The target is the chi subunit of DNA polymerase III from Methylophilaceae, possibly a single domain of it. In bacteria, this subunit links the clamp loader to single-stranded DNA-binding protein.

Target sequence: MTRIEFFFNVSDKLQHALQLSAKALGKRRKLLIYAQSAAEAQRFQHLLWTQDAVSFHANCSSDDALAAETPLVVMWQEGALPHDDILVNLQAEQPLWFSRFTRLIEIVGVDEADKAAARQRYRFYRDRGYEIRSFDANGGALV

The binder is a nanobody of 113 residues, and every edit below was made in it.

Starting design: QVQLQESGGGLVQPGGSLRLSCAASGTIFVLNDMGWYRQAPGKERELVASIKIFSSTKYAESVEGRFTISRDNVKNTLYLQMNSLKPEDTAMYYCRDEDRGSWGQGTQVTVSS

Computed backbone of the complex, before any changes:
């Protein structure tokens, strides 16, 4: 059953996603990053390239020929899912196929509009009985 | 099913302080939108303070700067710290789970000289 983690009060979502990716890849886990748009996906891939001393391939789409061989894949629209380990959601709405993954990571910004959208996703998962853990980037205790 | 139990009310002098607690069972309390409400004799129940999932807070204008809503994730407890209490703060105070619509039984706060 998918375990869900929310990181909230995050000031820079892409930097946080980068930090999560580096940690998970260091543990030899596979990640799929579900970006809001092609532009966001490109920005994230650029950050990976410029800030990561360990080279690895990141795909623009899950249907790239290298997707199954690459431990980190970036996707911005629904398509083939090359991994089933860790999903990082950057979209405003929950990806309905999230339950295929062992772990879902949600990232919530500091502004109220982003928090309001994230509360809808949070309530969706909570009301369906998923295990949720929440982490406050401003130093809140784990639940 | 969530069960809510308020405590910490009592009699206090004007200018005094009280800390109300609301203990929850049945769910992870800190994962819901929560509120404190009060009802004075002959008046309708009114919102005093709220705290949302991801820690956004709101206060009634009459209590802003004097009251603080908070919660303790470890103890699964909602708090209302009430400072600079006034006679008009006299009321029965209720904890509410805003997501489920559940109410506690209430705790009486009386501010009197």
């Amino acid at each position: 059953m998918t375990r869900i983690e929310f990181f909230f009060n995050v000031s820079d979502k892409l930097q946080h996603a980068l930090q999560l990716s580096a940690k998970a890849l260091g543990k030899r886990r596979k990640l799929l990053i579900y970006a809001q748009s092609a532009a966001e996906a490109q920005r994230f891939q650029h950050l990976l390239w410029t800030q990561d001393a360990v080279s690895f391939h990141a795909n623009c789409s899950s249907d790239d020929a290298l997707a199954a061989e690459t431990p980190l894949v970036v996707m911005w629209q629904e398509g083939a899912l090359p991994h089933d380990d860790i999903l990082v959601n950057l979209q405003a709405e929950q990806p309905l196929w999230f339950s295929r993954f062992t772990r879902l990571i949600e990232i919530v910004g500091v502004d109220e509009a982003d928090k309001a959208a994230a509360r809808q996703r949070y309530r969706f998962y909570r009301d369906r009985g998923y295990e949720i853990r929440s982490f406050d980037a401003n130093g809140g205790a784990l639940v | 099913q969530v069960q809510l139990q308020e405590s910490g009310g009592g009699l206090v002098q004007p200018g005094g302080s009280l800390r109300l607690s609301c203990a929850a069972s049945g769910t992870i309390f800190v994962l819901n939108d929560m509120g404190w409400y009060r009802q004075a004799p002959g008046k309708e129940r009114e919102l005093v303070a709220s705290i949302k999932i991801f820690s956004s807070t709101k206060y009634a204008e009459s209590v802003e700067g004097r009251f603080t809503i908070s919660r303790d994730n470890v103890k699964n407890t909602l708090y209302l710290q009430m400072n600079s209490l006034k006679p008009e703060d006299t009321a029965m105070y209720y904890c509410r789970d805003e997501d489920r619509g559940s109410w506690g039984q209430g705790t009486q706060v009386t501010v009197s000289s």

Residues are numbered sequentially along each chain as shown, not by an antibody scheme. The structures here are computed, and so are the effects on binding: plausible, perhaps, but predictions and not measurements.

The starting design was modelled against a target helix carrying K115, A118, R119, Y122, R123 and R126, with strand residues F6, F8, V108 and V143 nearby. Much of that surface is positively charged, with a greasy patch beside it. In CDR2, F54 covered the greasy patch, touching F6, F8, V108, A118 and Y122. I53 lay over R119, Y122 and R123, with a hydrogen bond from its backbone to R119. K52 rested on R119 despite their like charges, and S56 hydrogen-bonded to E112 and R119. In CDR1, L31 touched Y122 and its backbone hydrogen-bonded there, N32 hydrogen-bonded to R126, and D33 formed a salt bridge with R123. In CDR3, D99 made salt bridges with R123 and R126. Framework residue N73 touched V143.

The first step made S56D + D99E in the starting design. The pair ranked lower, so the starting design remained the working design. S56 had its hydrogen bonds to E112 and R119, and D99 its salt bridges to two arginines; the model placed neither replacement reliably. D99E kept the negative charge but lengthened the side chain, which may have suited the site poorly, though the pair cannot show which edit did the harm.

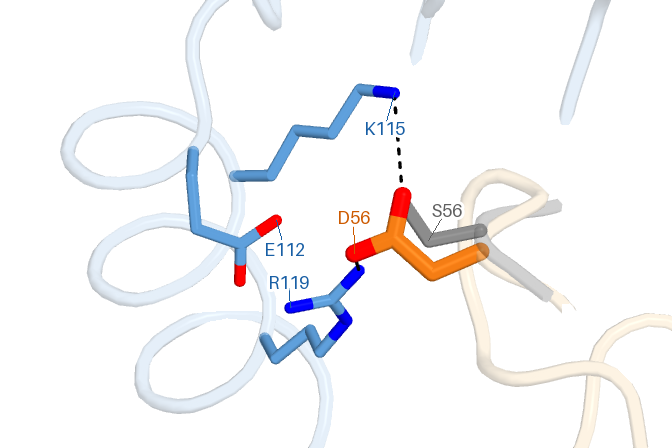
S56D, from the step that paired it with D99E, near target residues E112, K115 and R119, with the old side chain in gray, the new one in orange and the target in blue. Here and below, any dashes link polar atoms that lie close in one sampled model; only those that persist from model to model count as bonds in the text.

The next step tested S56D alone. It ranked far lower than the working design, which was unchanged. Aspartate could in principle pair with R119, but it also brought a negative charge towards the target's E112, a possible reason for the predicted loss. With no dependable placement for D56, that remains a guess.

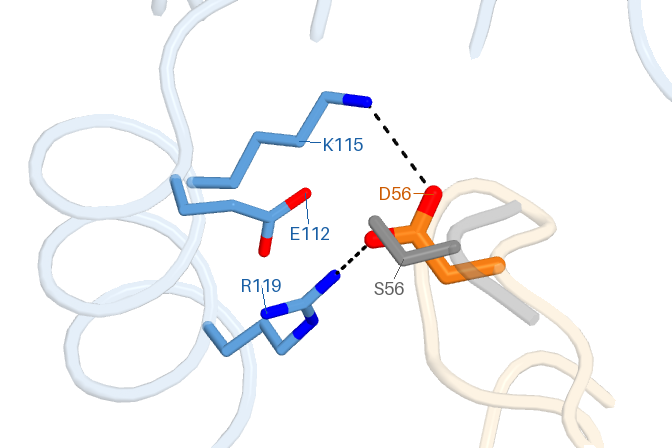
S56D as a single edit, near target residues E112, K115 and R119.

S56E followed, putting a longer acid at the same CDR2 position. It was expected to hurt binding, and it was set aside. The serine's two hydrogen bonds had no trustworthy counterpart in the new model, and repulsion from E112 may again have contributed.

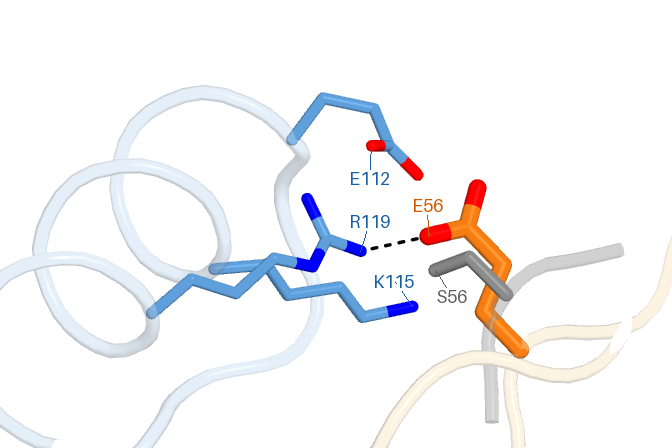
S56E near target residues E112, K115 and R119.

Attention then moved to CDR1 with L31H. This edit outperformed the working design in silico and was carried forward. L31 had touched Y122 and hydrogen-bonded to it through its backbone; H31 kept the contact and also hydrogen-bonded to Y122. Histidine is both aromatic and polar, which probably suits a tyrosine neighbor better than a purely greasy leucine.

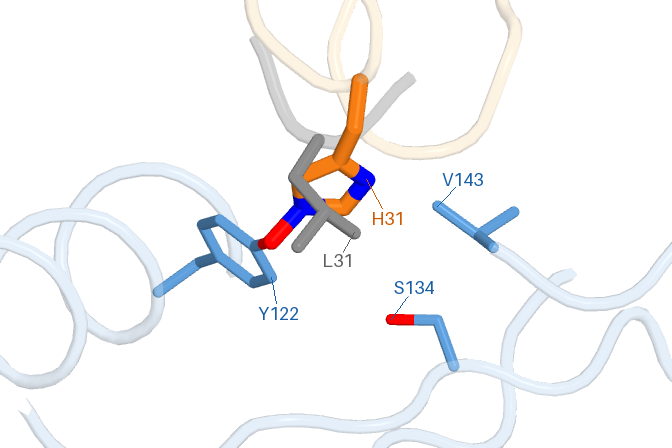
L31H near target residues Y122, S134 and V143.

With H31 in place, I53Y was tried in CDR2. The predicted effect was strongly negative, and I53 stayed. The isoleucine had been lying against R119, Y122 and R123, while the tyrosine had no placement to rely on. Its larger side chain may simply have been too bulky for the space.

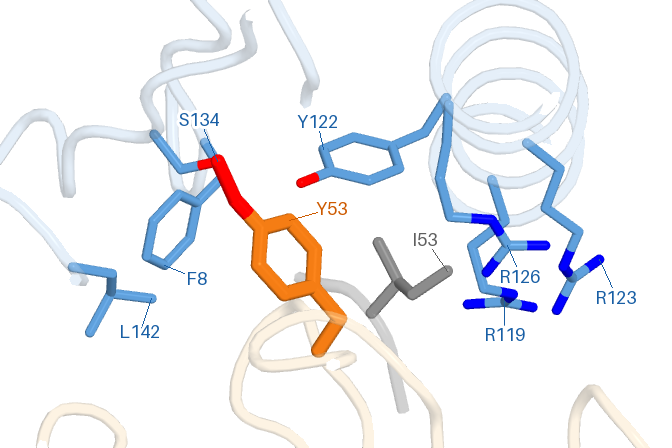
I53Y near target residues F8, R119, Y122, R123, R126, S134 and L142.

H31N came next. It ranked about level with the working design, so H31 was retained. Asparagine still hydrogen-bonded to Y122 but no longer lay against it, as expected for a smaller side chain without a ring. The hydrogen bond may account for much of what histidine offered here.

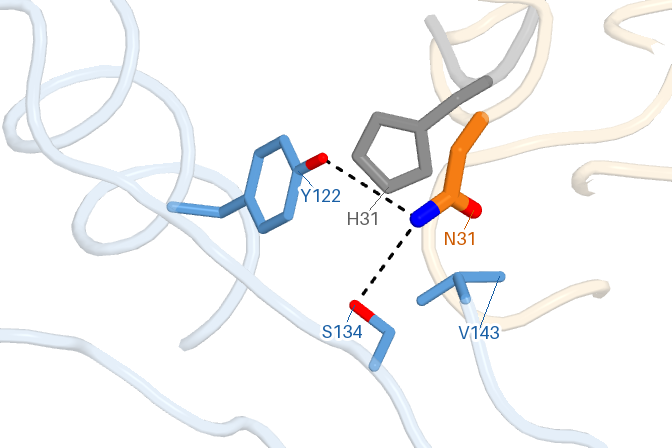
H31N near target residues Y122, S134 and V143.

The neighboring CDR1 residue was changed by N32G. A loss was predicted, and the edit was dropped. N32 had hydrogen-bonded to R126, whereas glycine, with no side chain to offer, made only slight contact with that arginine. Losing the polar group is the likely reason.

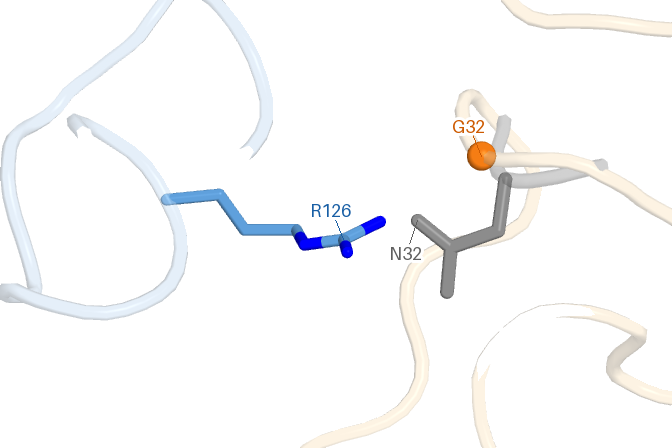
N32G near target residue R126.

In CDR3, D99N removed a negative charge with little change in size. It ranked far lower, and D99 was kept. The salt bridges to R123 and R126 disappeared, leaving a faint contact with R126. H31 gained a backbone hydrogen bond to R126, but I53 lost its contact with R123. The missing charge is the simplest explanation, since this part of the target is rich in arginine.

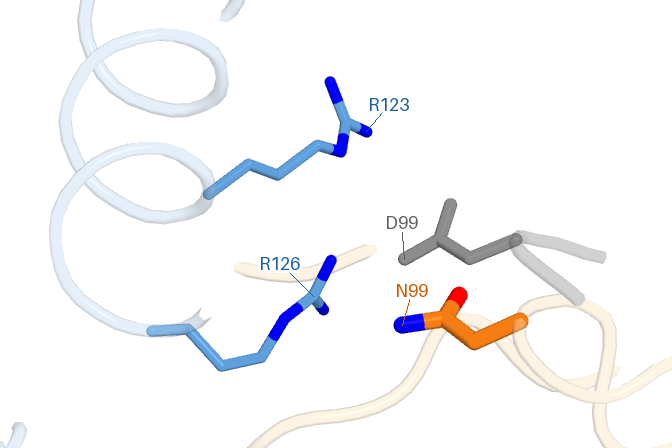
D99N near target residues R123 and R126.

F54V shortened the CDR2 side chain that covered the greasy patch. The predicted loss was large, and the phenylalanine was restored. F54 had touched F6, F8, V108, A118, R119 and Y122; no reliable position emerged for V54. Valine is greasy too, but it is smaller and has no ring, so it probably could not fill the same space.

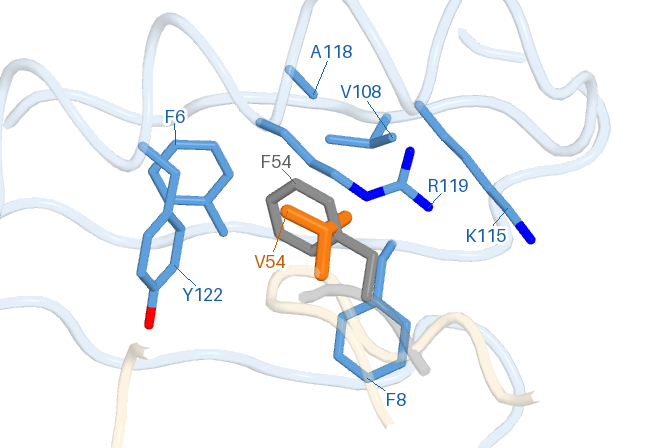
F54V near target residues F6, F8, V108, K115, A118, R119 and Y122.

S56A took the hydroxyl away from position 56. It underperformed the working design in silico and was not adopted. The hydrogen bonds to E112 and R119 gave way to marginal contact with both. This suggests that a polar group was useful here, even though the acids tried so far had not improved on serine.

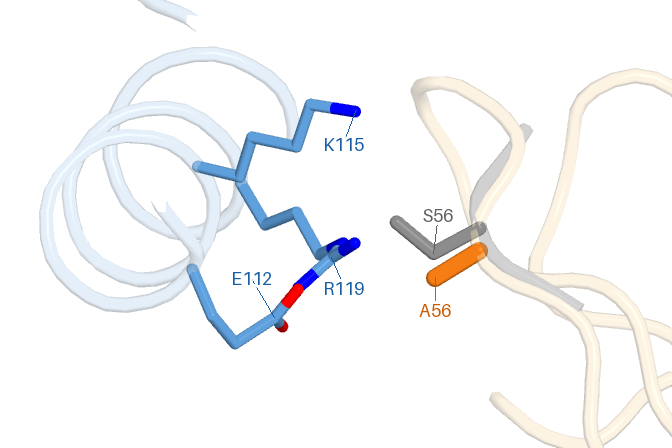
S56A near target residues E112, K115 and R119.

F54L + S56D then combined two CDR2 edits. The pair was expected to hurt binding, and neither edit was kept. The model moved the binder to a different pose: L54 lay among K23, A24, I86 and I105, with backbone hydrogen bonds to R29 and R103, while D56 formed salt bridges with R3 and R103. New contacts therefore did not bring a better rank. Leucine may have held the original greasy patch less well than phenylalanine, but the effects of the two edits cannot be separated.

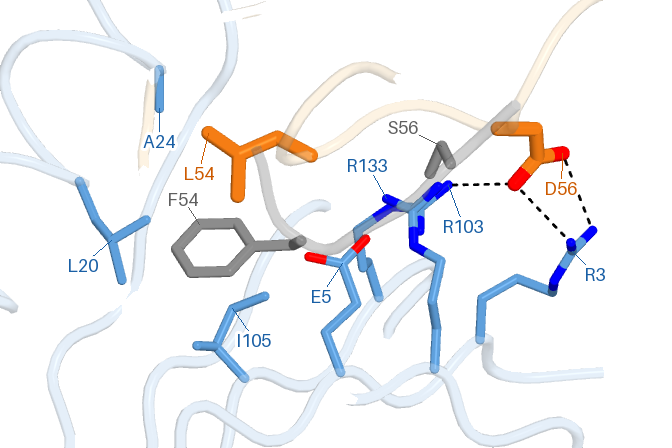
F54L + S56D, with the old binder laid onto the new pose, near target residues R3, E5, L20, A24, R103, I105 and R133.

N32L + K52D changed CDR1 and CDR2 together. It ranked far lower, and the working design stood. N32 had hydrogen-bonded to R126, and K52 had rested on R119. On charge alone, aspartate might have looked the better partner for R119, yet neither new residue was confidently placed. Leucine's inability to replace the polar contact of N32 may be part of the cause; the step leaves K52D's own share unknown.

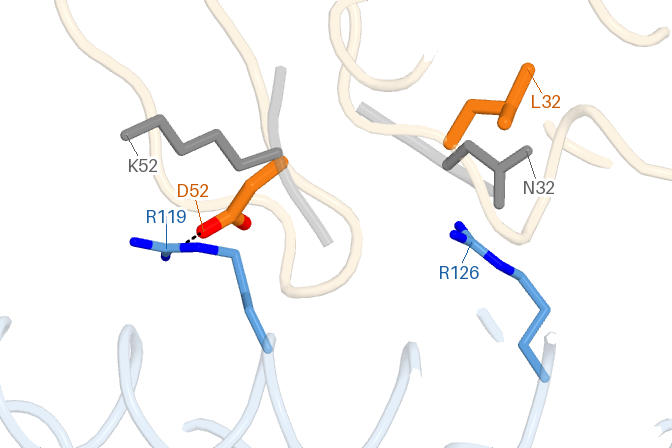
K52D and N32L near target residues R119 and R126.

K52R + F54Y kept the positive charge at 52 and an aromatic ring at 54. Even so, the predicted effect was strongly negative, and both edits were discarded. Neither the contact between K52 and R119 nor the broad greasy contact of F54 was reliably reproduced. Tyrosine's added hydroxyl may have been unwelcome against the greasy patch, though arginine could equally have been at fault.

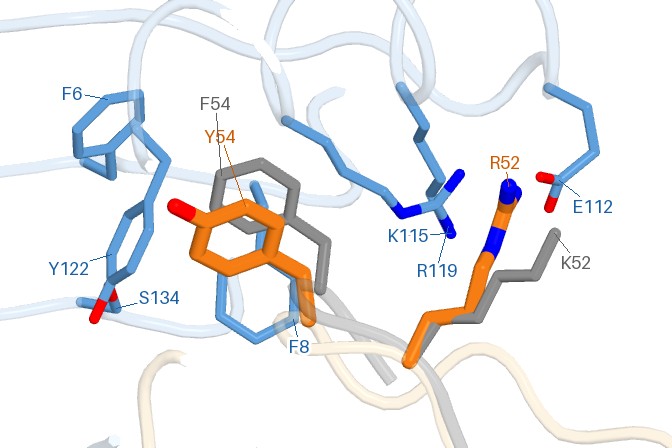
F54Y and K52R, with the variant laid onto the earlier design's pose, near target residues F6, F8, E112, K115, R119, Y122 and S134.

I53Q + F54Y altered two adjacent CDR2 residues that both lay against the helix. It too fell far below the working design and was left out. I53's contacts with R119, Y122 and R123, and F54's with the greasy patch, had no dependable replacement. Both edits added polarity where greasy side chains had been, which may explain the loss without showing which mattered more.

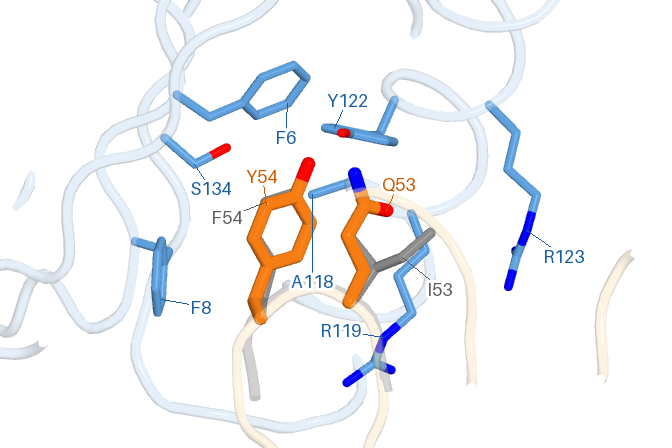
F54Y and I53Q, with the variant laid onto the earlier design's pose, near target residues F6, F8, A118, R119, Y122, R123 and S134.

V30R + S56D joined a CDR1 edit to the aspartate seen earlier. The pair ranked higher and became the working design. V30 had made no steady contact, while R30 lay against V143. D56 now formed salt bridges with K115 and R119, despite sitting near the like-charged E112, and H31 gained contact with R126, including a backbone hydrogen bond. The two new salt bridges may have outweighed the repulsion from E112. S56D had failed alone in the starting design, before L31H, so its value seems to depend on context; V30R's own contribution was not isolated.

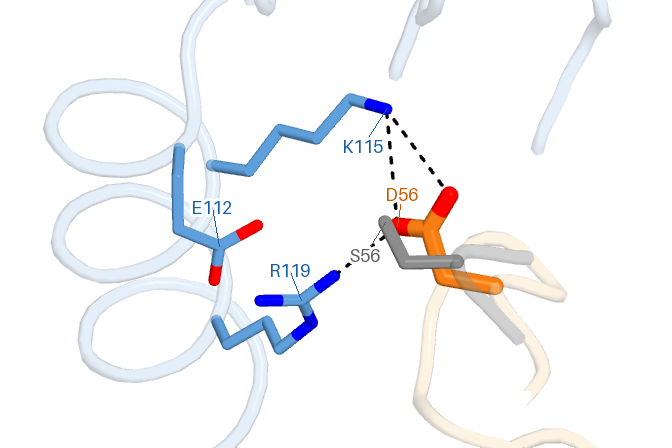
S56D, from the step that paired it with V30R, near target residues E112, K115 and R119.

F29I + H31R made two further changes in CDR1. A gain was predicted, and both were carried forward. Position 29 had no steady target contact before or after. R31 kept the contacts with Y122 and R126 and the backbone hydrogen bond to R126, but lost histidine's hydrogen bond to Y122. These contacts do not explain the improvement, and the credit cannot be divided.

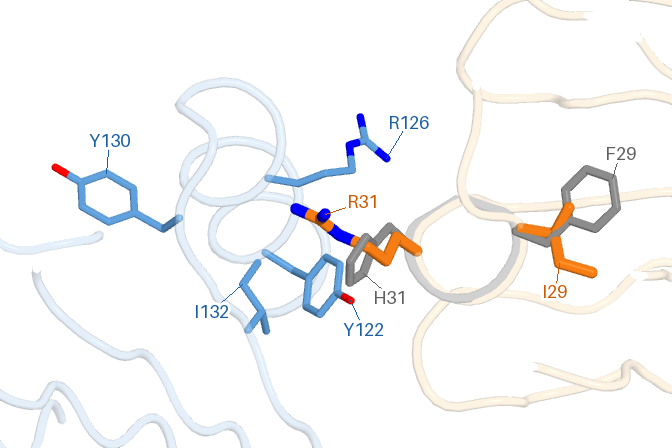
H31R and F29I near target residues Y122, R126, Y130 and I132.

I53Y + D99E returned to two positions already examined. The pair ranked far lower and was rejected. I53's contacts with the helix and D99's salt bridges to R123 and R126 were both left without a reliable substitute. The bulk of tyrosine is again a plausible problem, with any harm from the longer acid not separable.

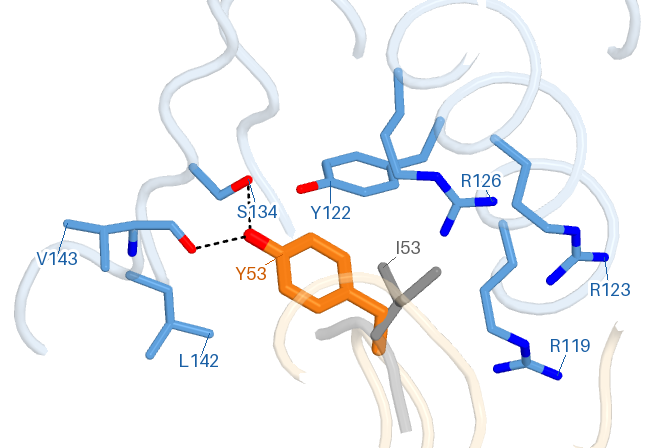
I53Y, from the step that paired it with D99E, near target residues R119, Y122, R123, R126, S134, L142 and V143.

The best design overall was therefore the one carrying F29I, V30R, L31R and S56D relative to the start. It ranked far higher than the starting design, and its interface was modelled with confidence.

Final design: QVQLQESGGGLVQPGGSLRLSCAASGTIIRRNDMGWYRQAPGKERELVASIKIFSDTKYAESVEGRFTISRDNVKNTLYLQMNSLKPEDTAMYYCRDEDRGSWGQGTQVTVSS

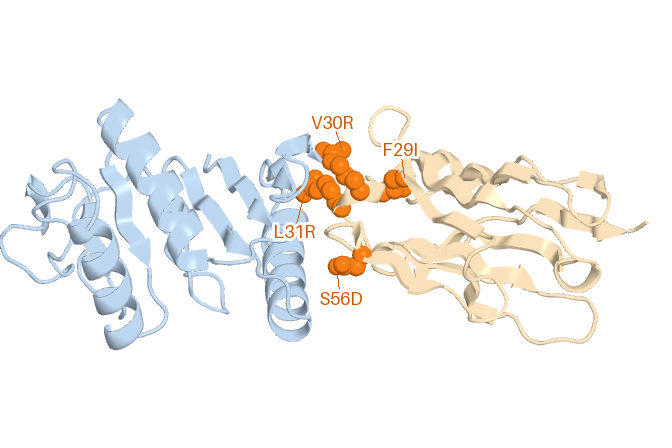
The whole final complex, with the target in pale blue, the binder in pale orange, and the side chains that differ from the start as orange spheres.

For this target, the predictions favor a binder that pairs acids with the basic helix and fills the greasy patch beside it. D99 is the clearest case: it faced R123 and R126, and removing its charge was costly. Glutamate appeared there only in losing pairs, so the shorter acid is the safer choice. D33 also formed a salt bridge with R123, but it was never varied.

At 54, phenylalanine is favored. Valine failed alone, while leucine and tyrosine failed only in company, so the case against those two is weaker. At 53, keep isoleucine: tyrosine failed alone and again in a pair, and glutamine failed alongside F54Y. N32 earned its place through a polar contact with R126 that glycine could not supply. K52 is best left alone for now, since arginine and aspartate were tried only in losing pairs.

Position 31 was more tolerant. Histidine improved on leucine, asparagine roughly matched histidine, and arginine did well alongside F29I. Position 56 needs the most care: alanine and glutamate lost to serine, and aspartate lost until it was paired with V30R in the H31 background. An acid there should be judged with its surroundings, keeping K115 and R119 within reach and watching for repulsion from E112.